The target is ABC-three component system middle component 5, from Pseudomonas.

Target sequence (possibly one domain of the protein): MLIYHPAYDAYHCVFRMLSILSVIPSLEYDKARLLDFYLTFPSAVQKITLPKTLSHGKRTAKKFENIYHDPFDPFLIFKDMRAIQISAIGCLVASGIVDRSSYAEGIISRTNVKLPKSLETRISVFFESRPEIGDFILQDLAILPLRGINGLKHRTGLLEYKYDIS

Starting minibinder: MSENSKFLERLLEAFEKPTPESFRRALEEARKLGVIKEFKKLVSAVFKKGGNREAAKEYQKLEEEE

This is the structural model for those sequences.
Amino acid sequence: MLIYHPAYDAYHCVFRMLSILSVIPSLEYDKARLLDFYLTFPSAVQKITLPKTLSHGKRTAKKFENIYHDPFDPFLIFKDMRAIQISAIGCLVASGIVDRSSYAEGIISRTNVKLPKSLETRISVFFESRPEIGDFILQDLAILPLRGINGLKHRTGLLEYKYDIS
Amino acid sequence: MSENSKFLERLLEAFEKPTPESFRRALEEARKLGVIKEFKKLVSAVFKKGGNREAAKEYQKLEEEE
């Protein structure tokens, strides 16, 4: 009955987006969606077609397997997260944390608006709860381009550009 | 703290520790910034998926009060 759904938790989603922006001040909207998914389900990194130089990420990701929360159908869960992710980013734009003009062009850019100190502390605690895998996702995985044969869209297989998006 | 940070703080508080009062505070800050629509889109998107079930119950109480 009280089943926790981290993919559908508004607090967790807003918080994950803030965590991404604390490390990556500007990125494509679609890349932010992908990184958010892997922060929610770090074990899913095991299924990414990683370049040889990043293959260590799969072993790190295995430590985070969670039978109760790991998605049976990652593609479906990722699709379902879109509306929540969009709405969470919309609240960050509304609060001035994300630049509105860049967002209109599909780029999520962190402004200079300061966060409350208590929230900055919680971001640090979030990273401590994801030793190694948080850094891998936000520093190593995030450096890969979004598009192209070597890009995250191709390597993850999660983005659904072959379906109508509207 | 800044006006922008206050909305975000109340938003996160409402979903972390939901009560009719915490949602009222978040809505008040959203109103000050003119962003009630954005707040309600998040609420709708999450509650449609069954997310934050306790928050959904407390938010409904607020709507029934006023």
């Amino acid at each position: 009955m009280l089943i926790y759904h981290p993919a559908y938790d508004a607090y967790h989603c807003v918080f994950r987006m803030l965590s991404i922006l604390s490390v990556i001040p500007s990125l494509e909207y679609d890349k932010a969606r992908l990184l958010d998914f892997y922060l929610t389900f770090p074990s899913a990194v095991q299924k990414i077609t990683l370049p040889k130089t990043l293959s260590h990420g799969k072993r790190t990701a295995k430590k985070f397997e969670n039978i109760y929360h790991d998605p049976f159908d990652p593609f479906l869960i990722f699709k379902d997260m879109r509306a929540i992710q969009i709405s969470a980013i919309g609240c960050l734009v509304a609060s001035g944390i994300v630049d509105r003009s860049s967002y209109a062009e599909g780029i999520i850019s962190r402004t200079n608006v300061k966060l409350p100190k208590s929230l900055e502390t919680r971001i640090s605690v979030f990273f401590e709860s994801r030793p190694e895998i948080g850094d891998f996702i936000l520093q190593d995985l995030a450096i890969l381009p979004l598009r192209g044969i070597n890009g995250l869209k191709h390597r993850t297989g999660l983005l659904e550009y072959k379906y109508d998006i509207s | 703290m800044s006006e922008n940070s206050k909305f975000l703080e109340r938003l996160l508080e409402a979903f972390e520790k939901p009560t009719p009062e915490s949602f009222r505070r978040a809505l008040e800050e959203a109103r000050k910034l003119g962003v009630i629509k954005e707040f309600k889109k998040l609420v709708s998107a999450v509650f449609k998926k069954g997310g934050n079930r306790e928050a959904a119950k407390e938010y409904q109480k607020l709507e029934e009060e006023e």

All structures and binding effects here are predictions from computer-modelled interfaces, not measurements.

Is the binder swap K57R an upgrade over the starting design, our first parent? No, it is a predicted downgrade. Neither side chain keeps steady contact with the target from this spot in helix 4. Elsewhere, binder N52 loses its packing on target D9 and its hydrogen bond to target A10's backbone, while helix 1 contacts shift. How so mild a swap would cause this is unclear.

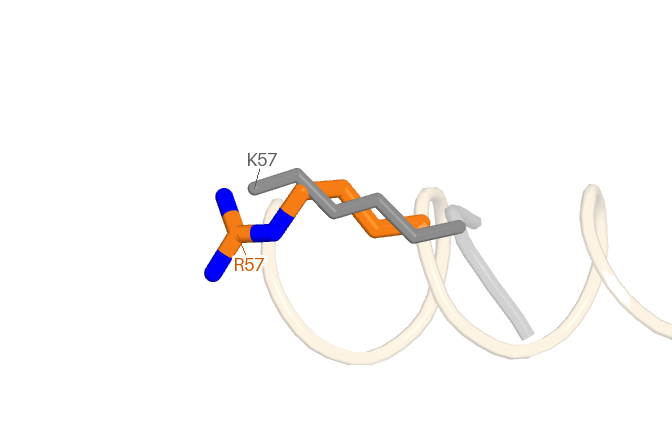
K57R has no target residue near enough to draw; close-ups show old side chains in gray, new ones in orange and target residues in blue. Each close-up shows one of several predicted models, with close polar atoms joined by dashes; the text goes by what most predictions agree on, which may be fewer bonds.

Is N4T+V35A bad news for binding? No, the predicted news is neutral, and the parent stays. In helix 1, threonine does what asparagine did, packing on target S95 and hydrogen bonding to its backbone. In helix 3, the shorter A35 only grazes target A94, where valine made real contact. Binder E38 picks up target G90 and binder N52 lets go of target D9, so gains and losses may cancel.

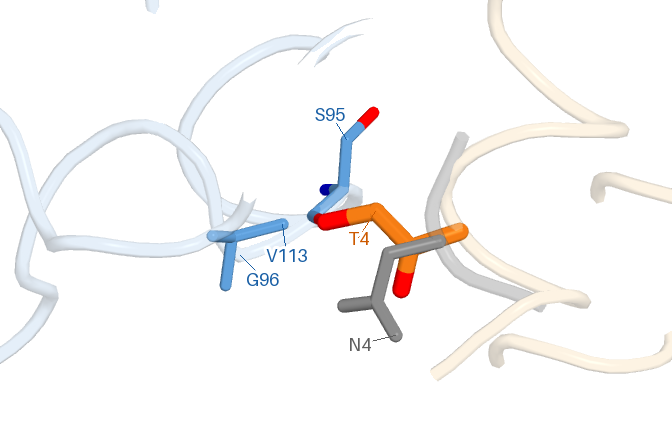
N4T beside target S95, G96 and V113.

Is E38R+N52A tolerated without loss of affinity? No, predicted affinity falls sharply, and the model cannot place the binder reliably. In the parent, E38 of helix 3 rests on target A94, and loop residue N52 hydrogen bonds to target D9 and the backbone of target A10. Alanine has no side-chain amide for such bonds, and arginine reverses the charge at 38. Either could be responsible.

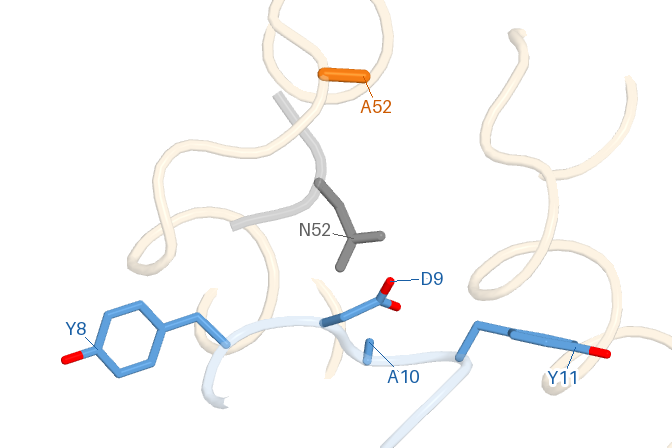
N52A, overlaid on the parent's pose, with target Y8, D9, A10 and Y11.

How does F15R+K49H rate as a change to binding? Very harmful, by prediction, with no dependable pose. The parent's F15, in helix 1, covers target A10, a nonpolar spot that should suit a ring better than a charge. Its K49, in helix 3, lies along target Y8 and I84 and forms a salt bridge with target D80. Histidine is shorter and mostly uncharged, so both swaps plausibly remove something useful.

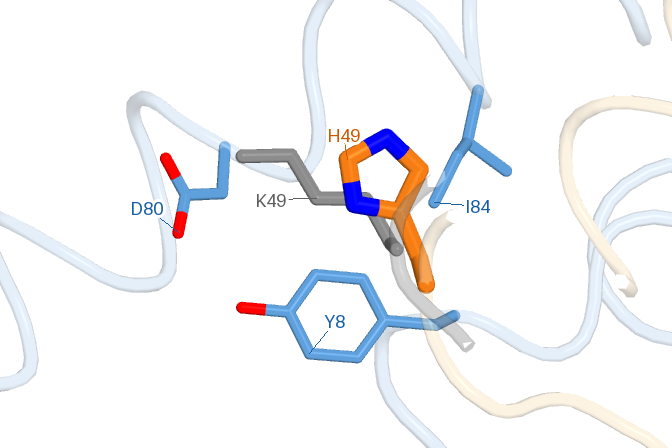
K49H with target Y8, D80 and I84.

Which way does affinity move with E38S+K41G? Downward in the prediction, and the binder adopts a different pose. Serine at 38 gives up glutamate's contact with target A94. Position 41 hardly meets the target in either form, brushing S87 as lysine and A83 as glycine. Glycine tends to destabilize helices, so a looser helix 3 may compound the lost packing.

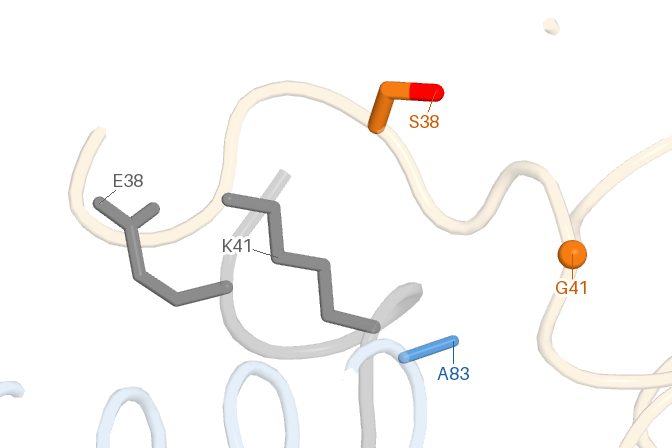
E38S+K41G near target A83, with the old binder overlaid on the new pose.

Does K49R+R53Q improve on the parent? No, it is a large predicted downgrade. R49 keeps the salt bridge to target D80 and the contact with target Y8, but both it and binder V46 lose target I84. At the start of helix 4, Q53 settles against target L2, which arginine only skimmed. Keeping the charge at 49 is not enough for this pair, perhaps because packing around target I84 matters too.

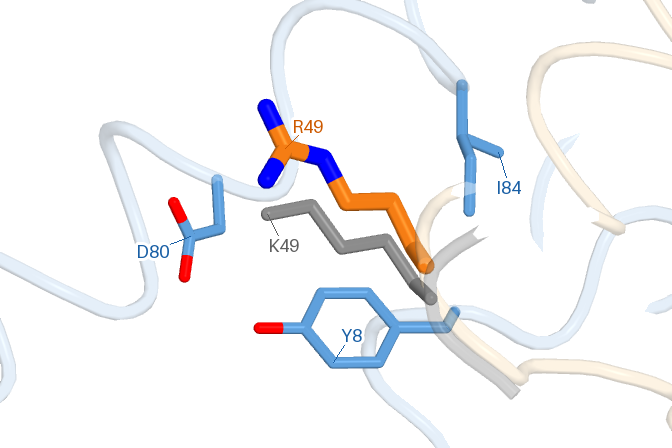
K49R among target Y8, D80 and I84.

Does A45N+R53K spell trouble for binding? Yes, predicted binding suffers. The parent's A45, in helix 3, fits against target A83 and I84. Asparagine hydrogen bonds to target S87 and the backbone of A83, but leaves I84. Binder K53 and G51 add backbone hydrogen bonds to target I3 and H5 respectively, while binder N52 loses its bond to target A10. The new bonds may not repay the lost contacts and the cost of shedding water.

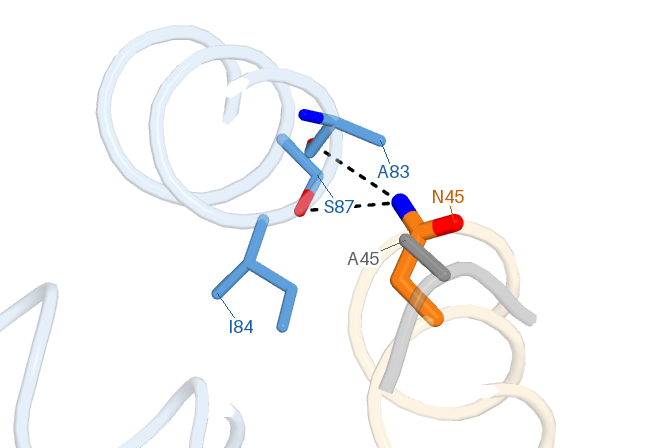
A45N facing target A83, I84 and S87.

Can the binder take E16R+V35A without losing affinity? Yes, and predicted affinity even improves, making this the new parent. In helix 1, R16 still lies on target Y11, but glutamate's salt bridge with target R122 gives way to neighboring positive charges, normally a penalty. A35 again retreats from target A94, while binder F7 gains target C91 and binder E38 gains target G90. Those gains also appeared in the neutral N4T+V35A trial, so the contacts do not fully explain the benefit. The salt bridge, at least, looks dispensable.

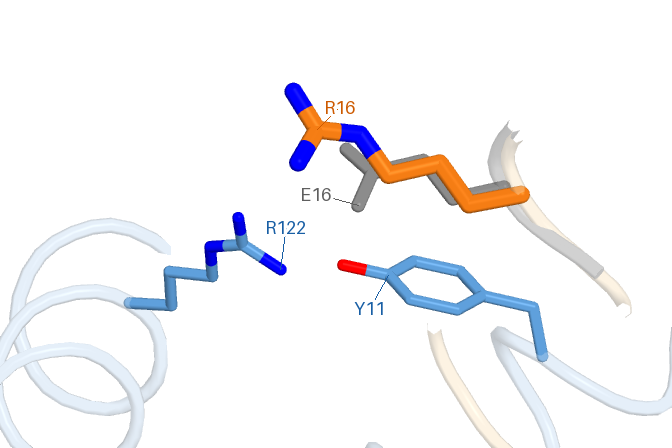
E16R next to target Y11 and R122.

What rating does L8Y+L33R earn for binding? Very harmful, as computed, and no convincing pose emerges. The parent's L8, in helix 1, nestles among target L18, L92 and L119, a greasy patch where tyrosine's bulk and hydroxyl may fit poorly. L33R also puts a charge in helix 2, at the fringe of target A94 and S95. Their effects cannot be separated.

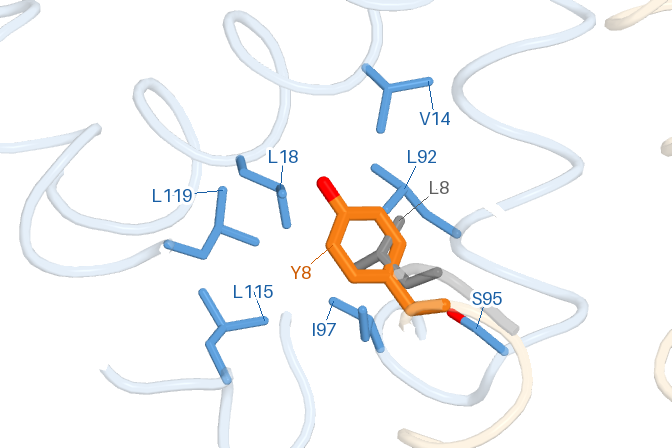
L8Y amid target L18, L92, S95, I97 and L119.

In which direction does R10Y send affinity? Upward, according to the model, and the swap joins the parent. Neither arginine nor tyrosine at this helix 1 position touches the target steadily, so the contacts offer no explanation. An effect on the binder's own fold or charge is possible.

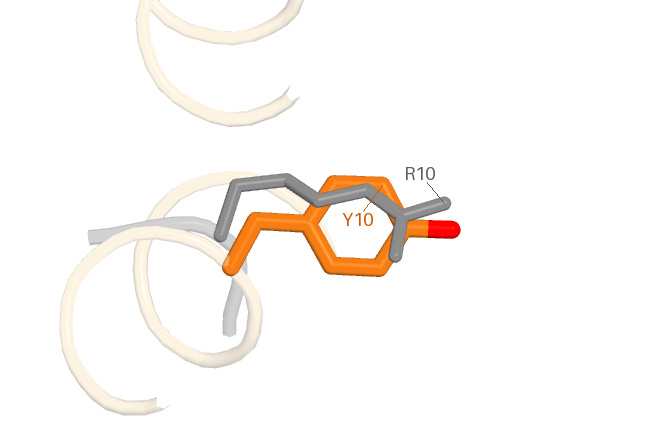
R10Y, with no target residue close enough to draw.

Is E9K+L12F a step up from the parent? No, it is predicted to be a big step down. Both sit in helix 1. K9 drops glutamate's contact with target P116. F12 keeps leucine's partners, target Y11, V14 and L119, and reaches target F15 and L18 too. However, binder R16, V46 and N52 lose their packing on target Y11, I84 and D9 respectively. The larger ring may prop the interface apart, though the charge reversal could also contribute.

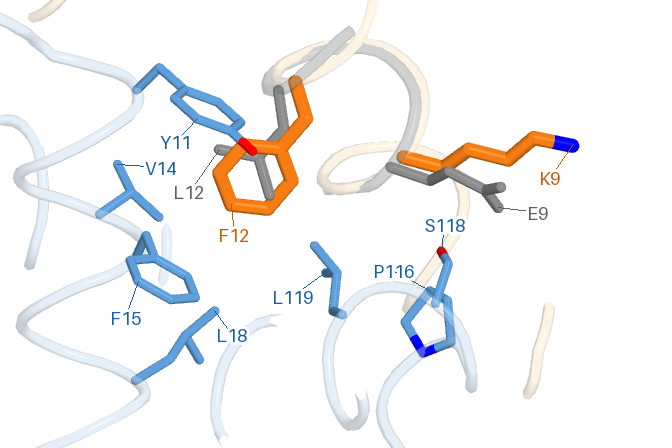
E9K+L12F with target Y11, V14, F15, L18, P116 and L119.

Is S5E+L8I bad news for binding? No, good news: predicted binding rises, and both swaps enter the parent. In helix 1, serine touched target P116, whereas the longer E5 runs along target K114, L115 and P116. Its charge may suit that lysine, though no salt bridge is seen. I8 stays nonpolar but trades target L18, L92 and L119 for target S95 and I97. The credit belongs to the pair.

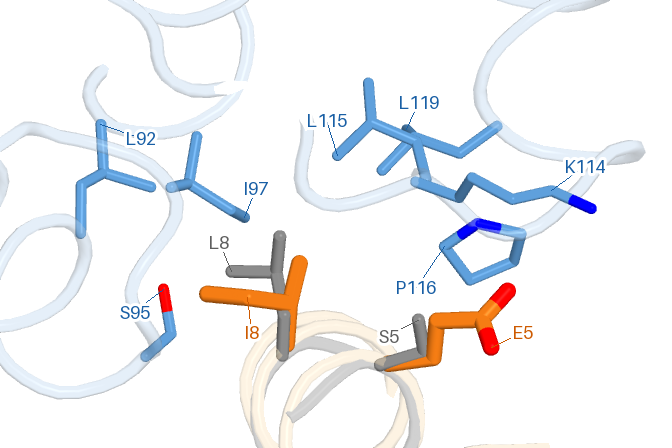
S5E+L8I with target L92, S95, I97, K114, L115, P116 and L119.

Is A45V+Q60E tolerated with affinity intact? No, predicted affinity is lost. Valine keeps alanine's contacts with target A83 and I84, but nearby binder L42 comes off target A88, perhaps nudged by the added bulk. Position 60, in helix 4, has no lasting target contact before or after. This trial alone cannot say which swap costs more.

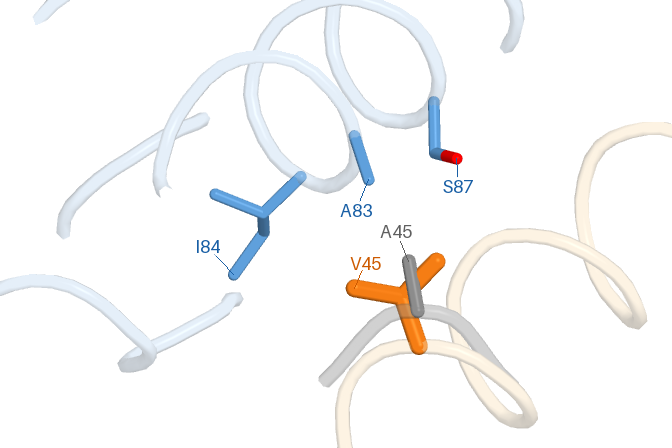
A45V against target A83, I84 and S87.

How should V46G+G51A be rated for binding? Very harmful, in the prediction. Glycine strips helix 3 of the side chain that packed on target A10 and I84, and binder F7 also loses target C91. In the following loop, A51 presses on target Y8, which glycine barely reached. That contact may come at a price, since loop glycines often take backbone shapes that strain alanine.

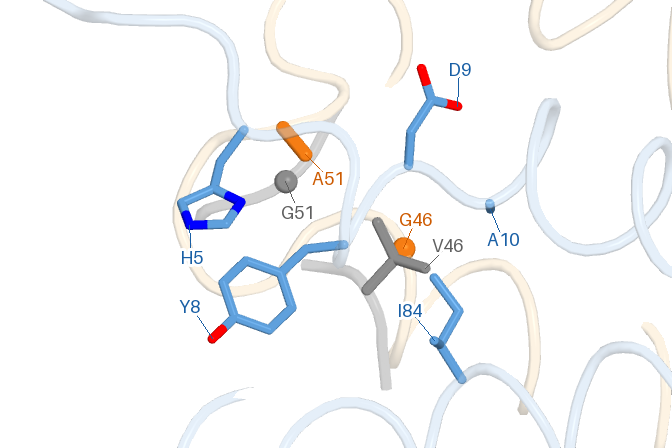
V46G+G51A near target H5, Y8, D9, A10 and I84.

Where does affinity go with A45V+G51A? Steeply downward, as modelled. V45 again holds target A83 and I84, and A51 again meets target Y8. Binder E9 gains a salt bridge to target R122, but binder L42, K49 and N52 lose packing on target A88, D80 and D9 respectively. Both trials containing G51A fare very badly, which casts suspicion on it without isolating it.

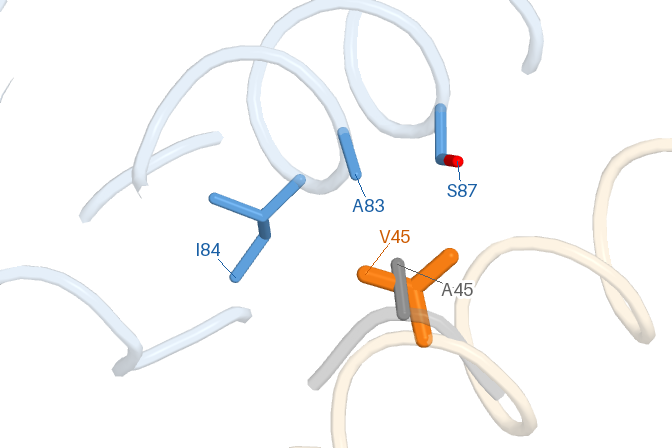
A45V, from the A45V+G51A pair, with target A83, I84 and S87.

Is L27I+A45V an upgrade over the parent? No, it is a predicted sideways move, and the parent stays. Position 27, in helix 2, has no steady target contact either way. V45 retains target A83 and I84, while binder L42 again loses target A88 and binder F7 loses target C91. Valine can apparently be accommodated, which suggests that Q60E and G51A contributed to the earlier losses, unless L27I compensates here.

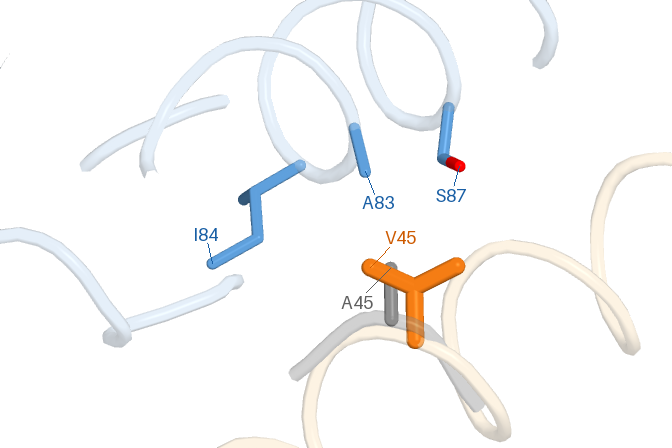
A45V, from the L27I+A45V pair, with target A83, I84 and S87.

The best design carries S5E+L8I+R10Y+E16R+V35A. It is predicted to bind far better than the starting design, with a confidently modelled interface.

Final sequence: MSENEKFIEYLLEAFRKPTPESFRRALEEARKLGAIKEFKKLVSAVFKKGGNREAAKEYQKLEEEE

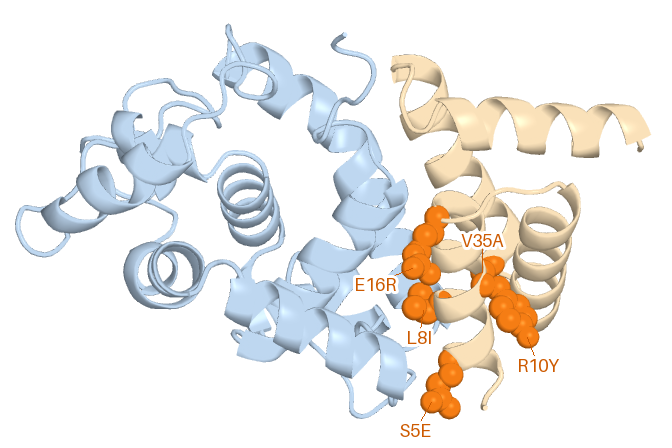
The final complex, with the target pale blue, the binder pale orange and the side chains changed from the start as orange spheres.

What does this target want from a binder? The predictions favor a largely nonpolar face on helices 1 and 3. In helix 1, that means binder F7 and L11 on target C91, an aliphatic residue at 8 (isoleucine meets target S95 and I97), leucine at 12 on target Y11, V14 and L119, and binder F15 over target A10 and Y11. In helix 3, it means binder L42 among target A10, S87, A88 and C91, a small nonpolar residue at 45 facing target A83 and I84, and binder V46 on target A10 and I84.

Around that core, the predictions favor asparagine or threonine at 4 bonding to target S95's backbone, glutamates at 5 and 9 by target P116, and a long side chain such as glutamate at 38 by target A94. Binder K49 pairs with target D80, G51 likely keeps the loop's shape, and N52 bonds to target A10's backbone. Tyrosine at 10 helps for unclear reasons, and position 16 need not pair with target R122.

The predictions disfavor variants with aromatics at 8 or 12, arginine at 15, glycine in helix 3, or replacements at 38, 49, 51 or 52, though all of this evidence comes from paired swaps. Extra hydrogen bonds or contacts seem a poor trade when they disturb the existing fit.